# Editing a minibinder against a HIT domain-containing protein

The target is a HIT domain-containing protein from Actinomycetes.

Target sequence: MVGPLVWADDVVVVSHRPGEFPGYLFVETRRHVAALDELTAEEVSAVSLAAWCAARGLWAELAPEHVFSAIAGRSVVHFHQHVFVRYRGTPGEIGWMDGPSWTGAPAVDIGALCRRLADYF

Starting binder sequence: RRFPGAQPLLVIRVTNPAGRVMEFAKTVPEDITDAEIRALADRARRVALADGDFAPDGRLRVRVLTEEQR

This is the structural model for those sequences.
Amino acid sequence: MVGPLVWADDVVVVSHRPGEFPGYLFVETRRHVAALDELTAEEVSAVSLAAWCAARGLWAELAPEHVFSAIAGRSVVHFHQHVFVRYRGTPGEIGWMDGPSWTGAPAVDIGALCRRLADYF
Amino acid sequence: RRFPGAQPLLVIRVTNPAGRVMEFAKTVPEDITDAEIRALADRARRVALADGDFAPDGRLRVRVLTEEQR
Repeated sequence: MVGPLVWADDVVVVSHRPGEFPGYLFVETRRHVAALDELTAEEVSAVSLAAWCAARGLWAELAPEHVFSAIAGRSVVHFHQHVFVRYRGTPGEIGWMDGPSWTGAPAVDIGALCRRLADYF
Repeated sequence: RRFPGAQPLLVIRVTNPAGRVMEFAKTVPEDITDAEIRALADRARRVALADGDFAPDGRLRVRVLTEEQR
């Protein structure tokens, strides 16, 4: 899956989920590893810092009700951490990671959002 | 430059007629083929086209860059 770039350095890449839902980011390692326990300490530090920068940017730019994060990936081989918003008014039946399935999220220029989010890294 | 073991970063720059830019990046294996690169570029094009504000008339320019060219 290829989504708009937010920021990258030698260790991590941060990108936005493709689609219309604003504020769903992935923090991925540059090295091809599958799971959290496979990261080096340097990678753990870089991923954690990137997730923190991402969360701060999401809070500042989108004024969400929550910013959530998860490391999952049972099906996807390459390590990634989700960092994403939940908007006030999201119906309770929409699962906590399923904001993109809700069509009521604010309309946001995703390219512009990604450029603004880059400033938080 | 690169963290030991890091995969190359392929950058895809999509530009609309107004000159606005949307960039995509993907870590890729060293032995990625031209066909695979083209497939990634096509995915990026489709993502940019799906953004209703970015390409309302469907006109886009797509350029594939190495990390150094970015």

All structures and binding effects here are computed predictions, not experimental measurements.

## p.Phe3Gln, p.Ala6Gly

Q: Binder Phe3 rests against target Asp10, Val11, Glu42 and Glu43, and binder Ala6 against target Arg30. Could these edits give a tighter hold?

A: No, the predicted hold is far looser, with no reliable placement on the target. Losing the ring while making the loop more flexible may be responsible. The start remains the running best.

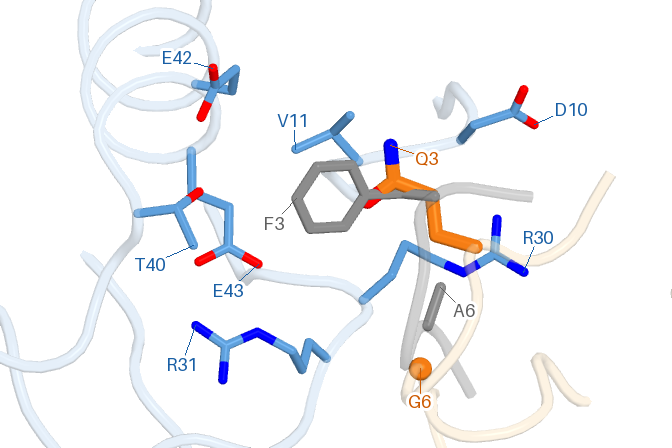
Edits p.Phe3Gln and p.Ala6Gly, with old side chains gray, new ones orange, and target residues including Val11 and Arg30 blue. These views use one predicted model apiece and draw its polar contacts as dashes; the discussion ignores those that don't recur across predictions.

## p.Phe3Val, p.Gly5Asp, p.Thr27Pro, p.Ala50Ser

Q: Binder Phe3 covers the target's Val11 patch and Thr27 meets target Arg30, while Gly5 and Ala50 graze target Arg31 and Glu20. How would these edits change engagement?

A: They leave predicted engagement about the same and are not kept. Binder Val3 has no lasting contact and Ala6 leaves target Arg30, but Pro27 reaches target Val13, Glu28 and Arg30, perhaps compensating.

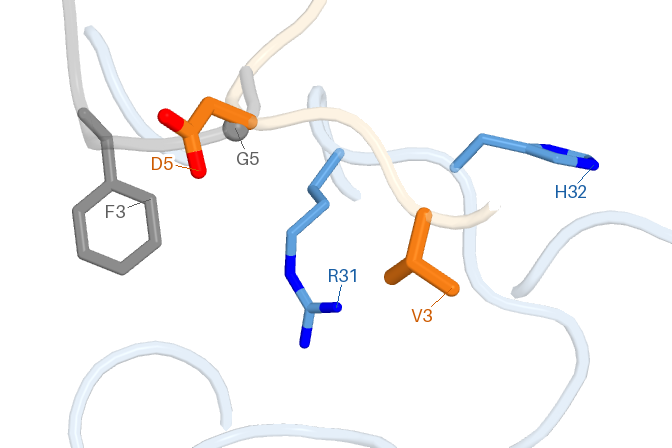
Edits p.Phe3Val and p.Gly5Asp, overlaid in the mutant's pose, with target Arg31 and His32.

## p.Gly5Tyr, p.Glu23Val

Q: Binder Gly5 brushes target Arg31, and Glu23 pairs backbones with target Leu5. Before I order this mutant, does it hurt binding?

A: Yes, predicted binding suffers greatly, and no convincing complex forms. Valine can make the same backbone hydrogen bond, so the contacts alone do not explain this.

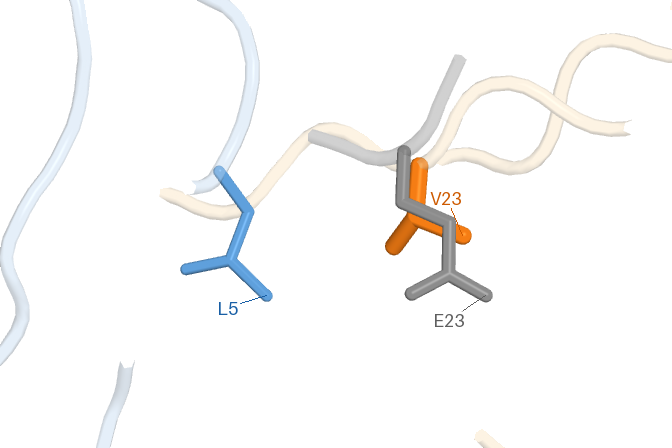
Edit p.Glu23Val beside target Leu5.

## p.Phe3Val, p.Gln7Asp, p.Val21Ser, p.Ile32Val

Q: Binder Phe3 lies on the target's Val11 patch, the backbones of Gln7 and Val21 hydrogen-bond to target Arg30 and Arg115, and Ile32 has no stable target contact. How is binding affected?

A: Very negatively in the prediction, leaving the pose uncertain. Binder Val3 is tolerated in an earlier mutant, so the other edits, or the absence of Pro27, may matter.

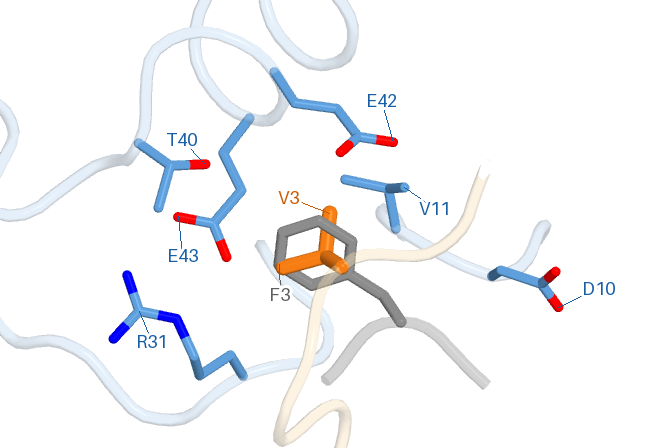
Edit p.Phe3Val with target Asp10, Val11, Glu42 and Glu43.

## p.Gly5Asp, p.Ala6Ser, p.Gln7Thr, p.Met22Ile

Q: Binder Gly5, Ala6 and Gln7 line the target's Arg30–His32 loop, and Met22 touches target Pro4. Could these edits tighten the hold?

A: No, the modelled hold is far looser, without a dependable pose. Threonine and isoleucine branch close to the backbone and might fit poorly, though no edit is isolated.

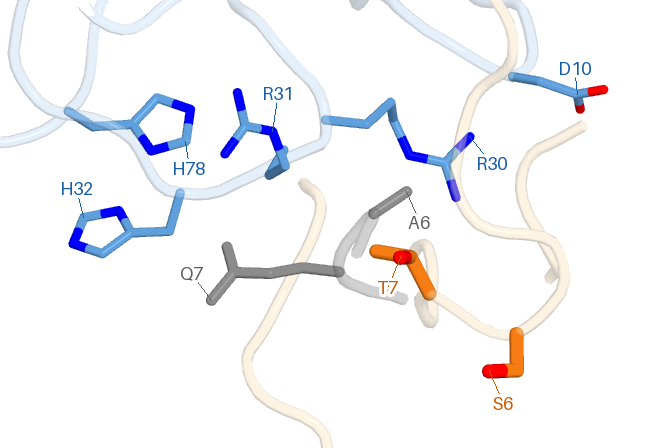
Edits p.Gln7Thr and p.Ala6Ser, overlaid on the earlier pose, with target Arg30 and His32.

## p.Arg2His, p.Gly5Asp, p.Gln7His, p.Ala25Ile

Q: Binder Arg2 and Gly5 skim the target's Arg30–His32 loop, Gln7 hydrogen-bonds to it, and Ala25 meets target Leu5. How would these edits change engagement?

A: They greatly weaken predicted engagement, and the binder finds no clear position. Isoleucine may crowd target Leu5, or the binder's altered loop may fit badly.

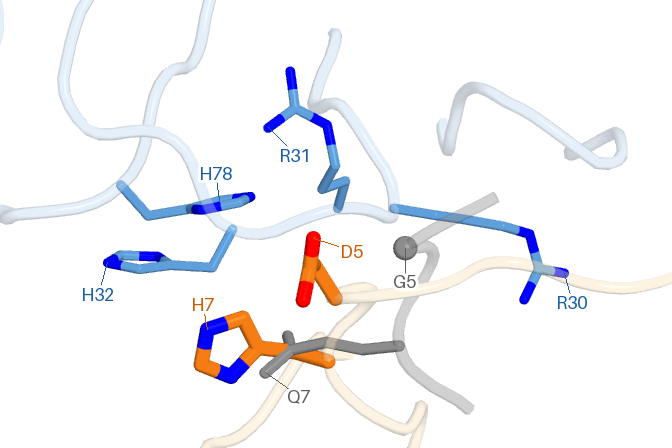
Edits p.Gln7His and p.Gly5Asp with target Arg30, Arg31 and His32.

## p.Phe3Tyr, p.Arg43Glu, p.Asp51Ser, p.Asp53Phe

Q: Binder Phe3 covers the target's Val11 patch, Arg43 grazes target Met1 and Val2, Asp51 sits near target Asp109, and Asp53 lacks a regular partner. Before I order these edits, do they hurt binding?

A: No, they are predicted to help, and this mutant becomes the running best. Binder Tyr3 keeps the ring contacts and adds a hydrogen bond to target Thr40. Binder Glu43 settles against target Met1 and Val2, bonding to the latter's backbone. Binder Ser51 bonds to the target's Gly19 backbone and touches its Ile110, while binder Phe53 stays unengaged. Added hydrogen bonds and less repulsion between acids probably share the credit.

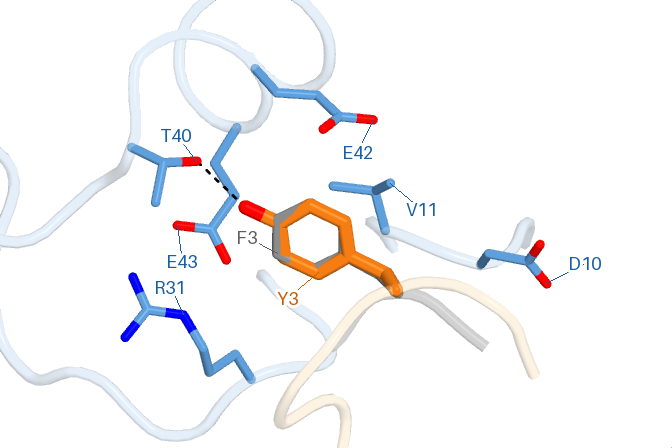
Edit p.Phe3Tyr with target Val11, Thr40, Glu42 and Glu43.

## p.Leu40Asn, p.Ser51Glu

Q: Binder Leu40 grazes target Val2, and Ser51 contacts target Gly19 and Ile110. How is binding affected by this pair?

A: Very negatively, the model predicts. Binder Glu51 keeps the bond to target Gly19 and Asn40 meets target Val2, but Glu43 loses target Met1. Returning a negative charge to the neighbourhood of target Glu20 and Asp109 is a plausible cause.

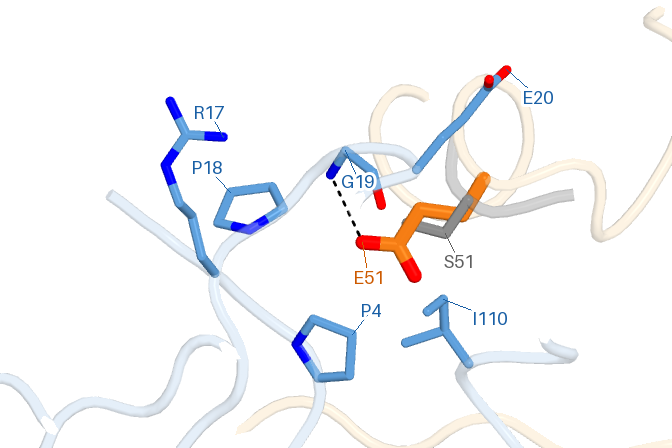
Edit p.Ser51Glu with target Gly19, Glu20 and Ile110.

## p.Leu40Asn, p.Gly52Lys

Q: Binder Leu40 lightly touches target Val2, and Gly52 has no lasting contact. Could these edits give a tighter hold?

A: Yes, a tighter predicted hold, and both join the running best. Binder Asn40 only brushes target Val2, and Lys52 target Glu20 and Ala107. However, binder Phe53 now lies across target Ala107, Val108 and Asp109, while binder Ser51 gives up target Gly19 and Ile110. Lysine may reshape the loop and suit the nearby acids, though its effect is not isolated.

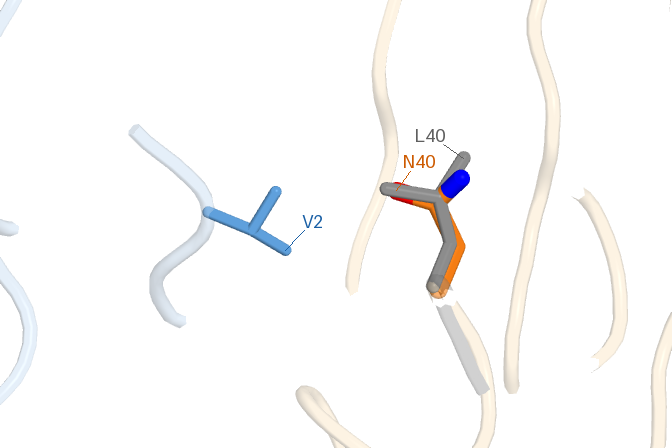
Edit p.Leu40Asn beside target Val2.

## p.Arg2Gln, p.Tyr3Lys, p.Leu9Tyr, p.Glu67Tyr

Q: Binder Arg2 is now unengaged, Tyr3 bonds to target Thr40, and Leu9 touches target Arg30, the salt-bridge partner of binder Glu67. How would these edits change engagement?

A: They sharply weaken computed engagement, leaving no trustworthy pose. Tyrosine cannot replace the salt bridge, and losing the ring at binder position 3 may add to the cost.

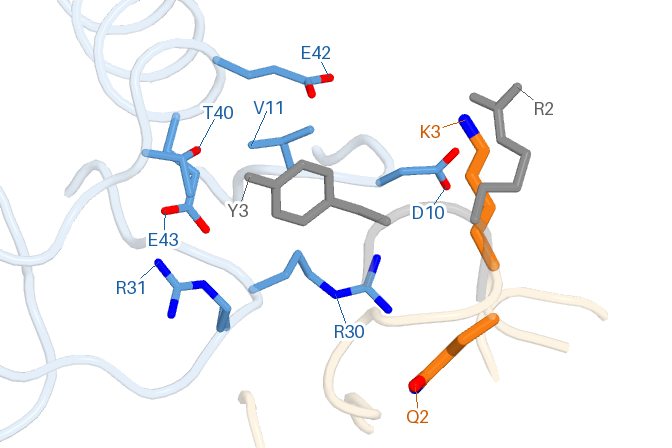
Edits p.Tyr3Lys and p.Arg2Gln, overlaid on the earlier pose, with target Asp10 and Thr40.

## p.Gly5Glu, p.Ala6Trp, p.Leu9Trp, p.Thr27Glu

Q: Binder Ala6, Leu9 and Thr27 surround target Arg30, and Gly5 skims target Arg31. Before this goes on the order sheet, does it hurt binding?

A: Yes, expected binding suffers badly, with no settled complex. Two tryptophans probably overfill the space around target Arg30, whatever attraction the glutamates offer.

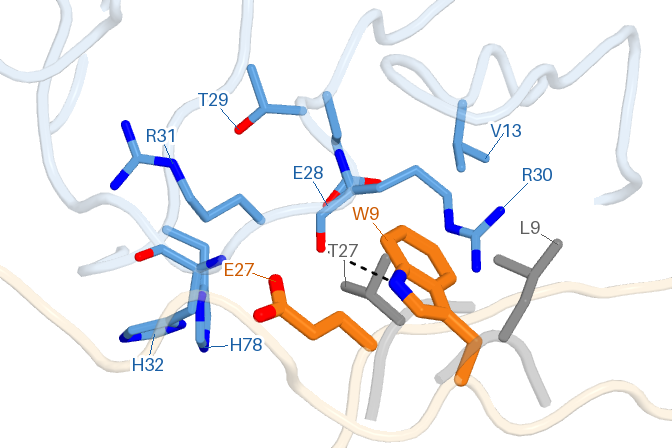
Edits p.Thr27Glu and p.Leu9Trp with target Val13, Glu28 and Arg30.

## p.Gln7His, p.Phe24Glu, p.Asn40Ser, p.Ser51Ala

Q: Binder Gln7 holds target Arg30 and His32, Phe24 covers target Val2–Pro4, and Asn40 and Ser51 graze target Val2 and Glu20. How is binding affected?

A: Very negatively in the model, which cannot place the binder reliably. Putting a charged glutamate against a nonpolar stretch is one likely cause.

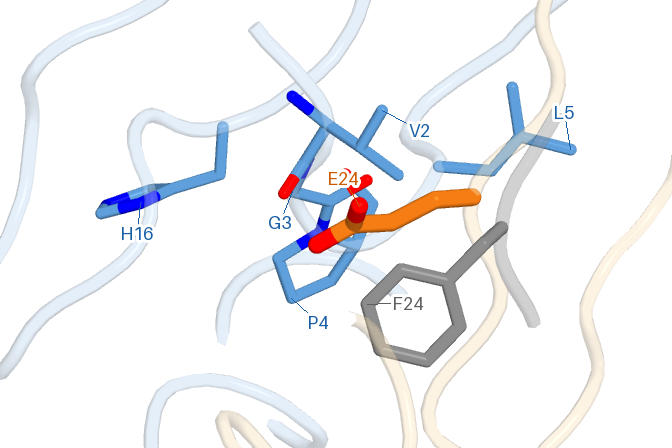
Edit p.Phe24Glu, overlaid on the earlier pose, with target Val2, Gly3 and Pro4.

## p.Leu9Tyr, p.Phe53Asn

Q: Binder Leu9 meets target Arg30, and Phe53 spans target Ala107–Asp109. Could these edits tighten the hold?

A: No, the predicted hold is far looser and the pose unresolved. Asparagine offers little nonpolar surface, and tyrosine may crowd target Arg30. Either could account for the loss.

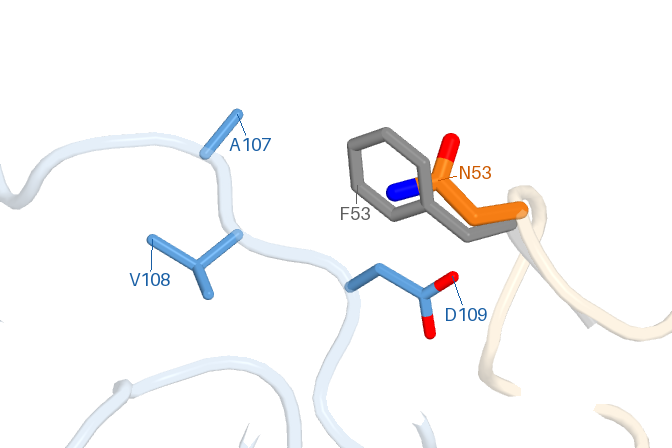
Edit p.Phe53Asn, overlaid on the earlier pose, with target Ala107, Val108 and Asp109.

## p.Leu9Phe, p.Phe24Ala, p.Ala25Ser, p.Lys52Met

Q: Binder Leu9 touches target Arg30, Phe24 and Ala25 line target Val2–Leu5, and Lys52 brushes target Glu20 and Ala107. How would these edits change engagement?

A: They weaken modelled engagement severely, and no credible arrangement emerges. Trimming phenylalanine to alanine probably uncovers nonpolar target surface, although the other edits may contribute.

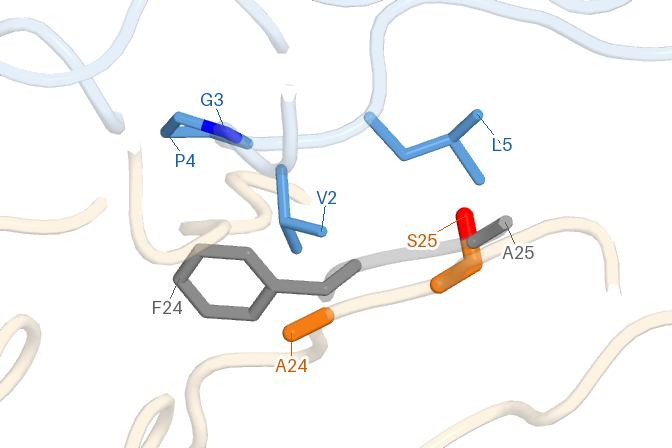
Edits p.Phe24Ala and p.Ala25Ser, overlaid on the earlier pose, with target Val2–Leu5.

## p.Arg2Gln, p.Tyr3Ser, p.Ala6Tyr, p.Phe53Gln

Q: Binder Arg2 has no steady partner, Ala6 meets target Arg30, and Tyr3 and Phe53 cover the target's Val11 and Val108 patches. Before I order this mutant, does it hurt binding?

A: Yes, predicted binding suffers heavily, and placement is uncertain. Swapping two rings for smaller polar groups likely weakens two separate contact areas at once.

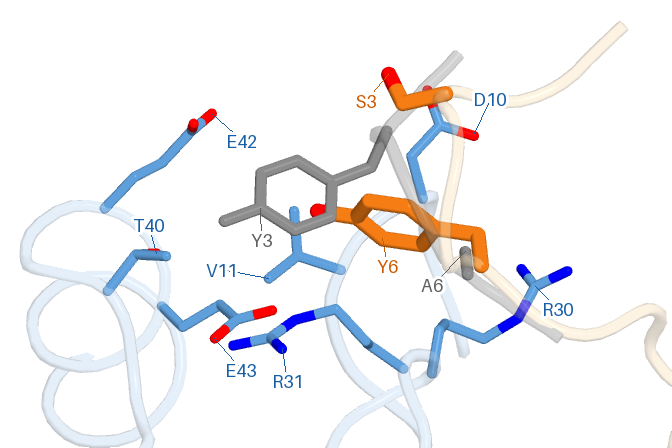
Edits p.Tyr3Ser and p.Ala6Tyr with target Val11, Arg30 and Thr40.

## p.Gln7Tyr, p.Lys26Arg

Q: Binder Gln7 bonds through its backbone to target Arg30 and leans on target His32, while binder Lys26 grazes target Val2. How is binding affected?

A: Negatively, in the prediction. Both new residues preserve those contacts, but binder Tyr3 loses target Asp10. The bulkier Tyr7 may shift the binder's loop.

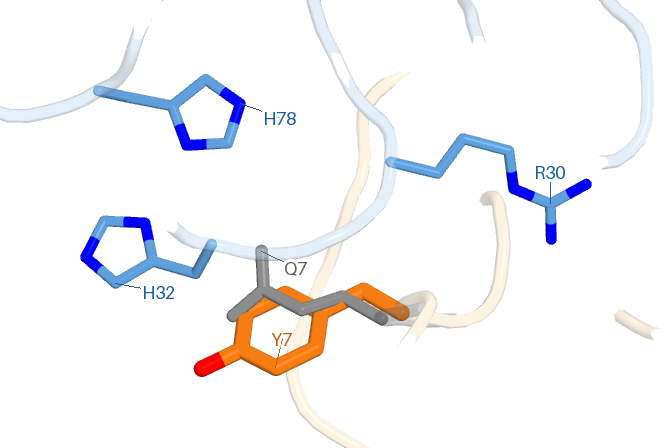
Edit p.Gln7Tyr with target Arg30, His32 and His78.

## p.Gly5Lys, p.Leu9Lys, p.Ala25Glu, p.Phe53Tyr

Q: Binder Gly5 skims target Arg31, while Leu9, Ala25 and Phe53 rest on target Arg30, Leu5 and Ala107–Asp109, respectively. Could these edits give a tighter hold?

A: No, the computed hold is far looser, with no well-defined complex. The lysines may repel the target's arginines, and glutamate is a poor partner for leucine.

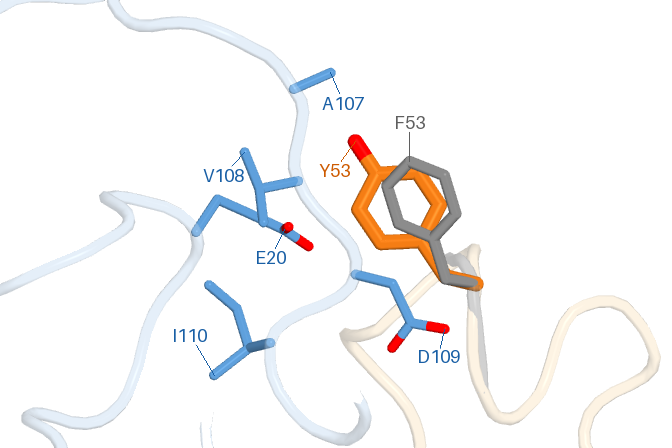
Edit p.Phe53Tyr, overlaid on the earlier pose, with target Glu20 and Ala107–Ile110.

## p.Tyr3Val, p.Gln7Tyr, p.Val21Thr, p.Phe53Leu

Q: Binder Tyr3 and Phe53 cover the target's Val11 and Val108 patches, and the backbones of binder Gln7 and Val21 bond to target Arg30 and Arg115. How would these edits change engagement?

A: They greatly weaken predicted engagement. Binder Thr21 and Leu53 retain their predecessors' contacts, but Val3 touches only target Asp10. Binder Tyr7 loses the backbone pairing with target Arg30, and Phe24 loses target Val2. A loosened N-terminal binder loop seems the likeliest cause.

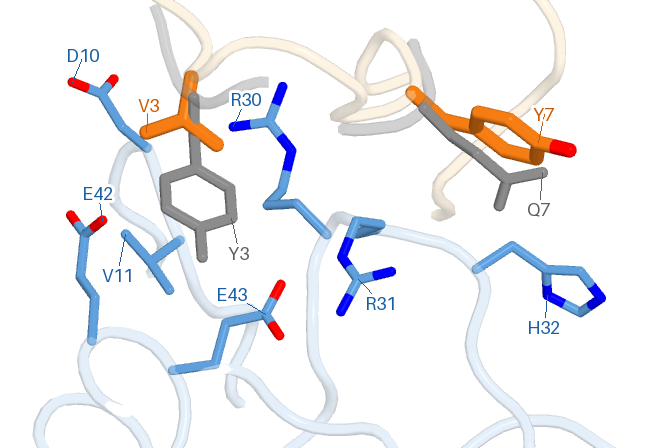
Edits p.Tyr3Val and p.Gln7Tyr with target Asp10, Arg30 and His32.

## p.Pro4Gln, p.Phe24Val, p.Ala50Leu, p.Lys52Val

Q: Binder Phe24 covers target Val2–Pro4, the binder's own Pro4 brushes target Arg31, and Ala50 and Lys52 graze target Glu20. Before I order these edits, do they hurt binding?

A: Yes, modelled binding suffers greatly, without a reliable pose. Valine is nonpolar but may be too small to replace the ring, and the other edits could also matter.

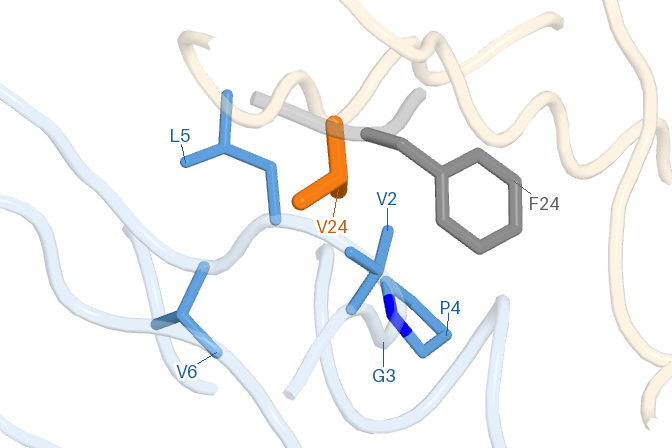
Edit p.Phe24Val, overlaid on the earlier pose, with target Val2–Val6.

## The overall best design

The best design carries p.Phe3Tyr, p.Leu40Asn, p.Arg43Glu, p.Asp51Ser, p.Gly52Lys and p.Asp53Phe. It is predicted to bind far better than the start, with a confidently modelled interface.

Final binder sequence: RRYPGAQPLLVIRVTNPAGRVMEFAKTVPEDITDAEIRANADEARRVALASKFFAPDGRLRVRVLTEEQR

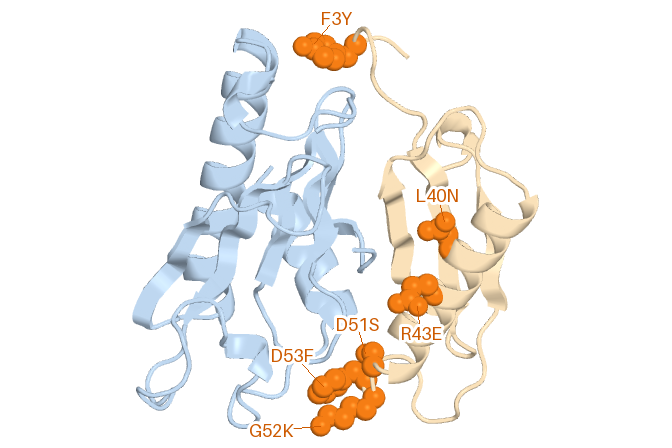
The final complex, with the target pale blue, the binder pale orange, and side chains that differ from the start as orange spheres.

## What this target wants from a binder

The predictions favor aromatic side chains at three binder positions: Tyr3 on the target's Val11 patch, bonding to its Thr40; Phe24 over target Val2–Pro4; and Phe53 across target Ala107–Asp109. Because every mutant combines edits, these individual preferences are inferences.

Around target Arg30, they favor modestly sized binder residues at Ala6, Leu9 and Thr27, backbone hydrogen bonds from Gln7, and an acid at position 67 for the salt bridge. The binder's strand adds backbone bonds from Val21 and Glu23 to target Arg115 and Leu5, with nonpolar Met22 and Ala25 against target Pro4 and Leu5. Near the target's acidic Glu20 and Asp109, a small neutral residue at binder position 51 and lysine at 52 fare best.

The predictions disfavor an acid at binder position 51, bulky rings or positive charge beside target Arg30, and small or charged replacements for binder Phe24. Removing the ring at binder position 3 accompanies a large predicted loss in every case but one, where Pro27 adds contacts elsewhere.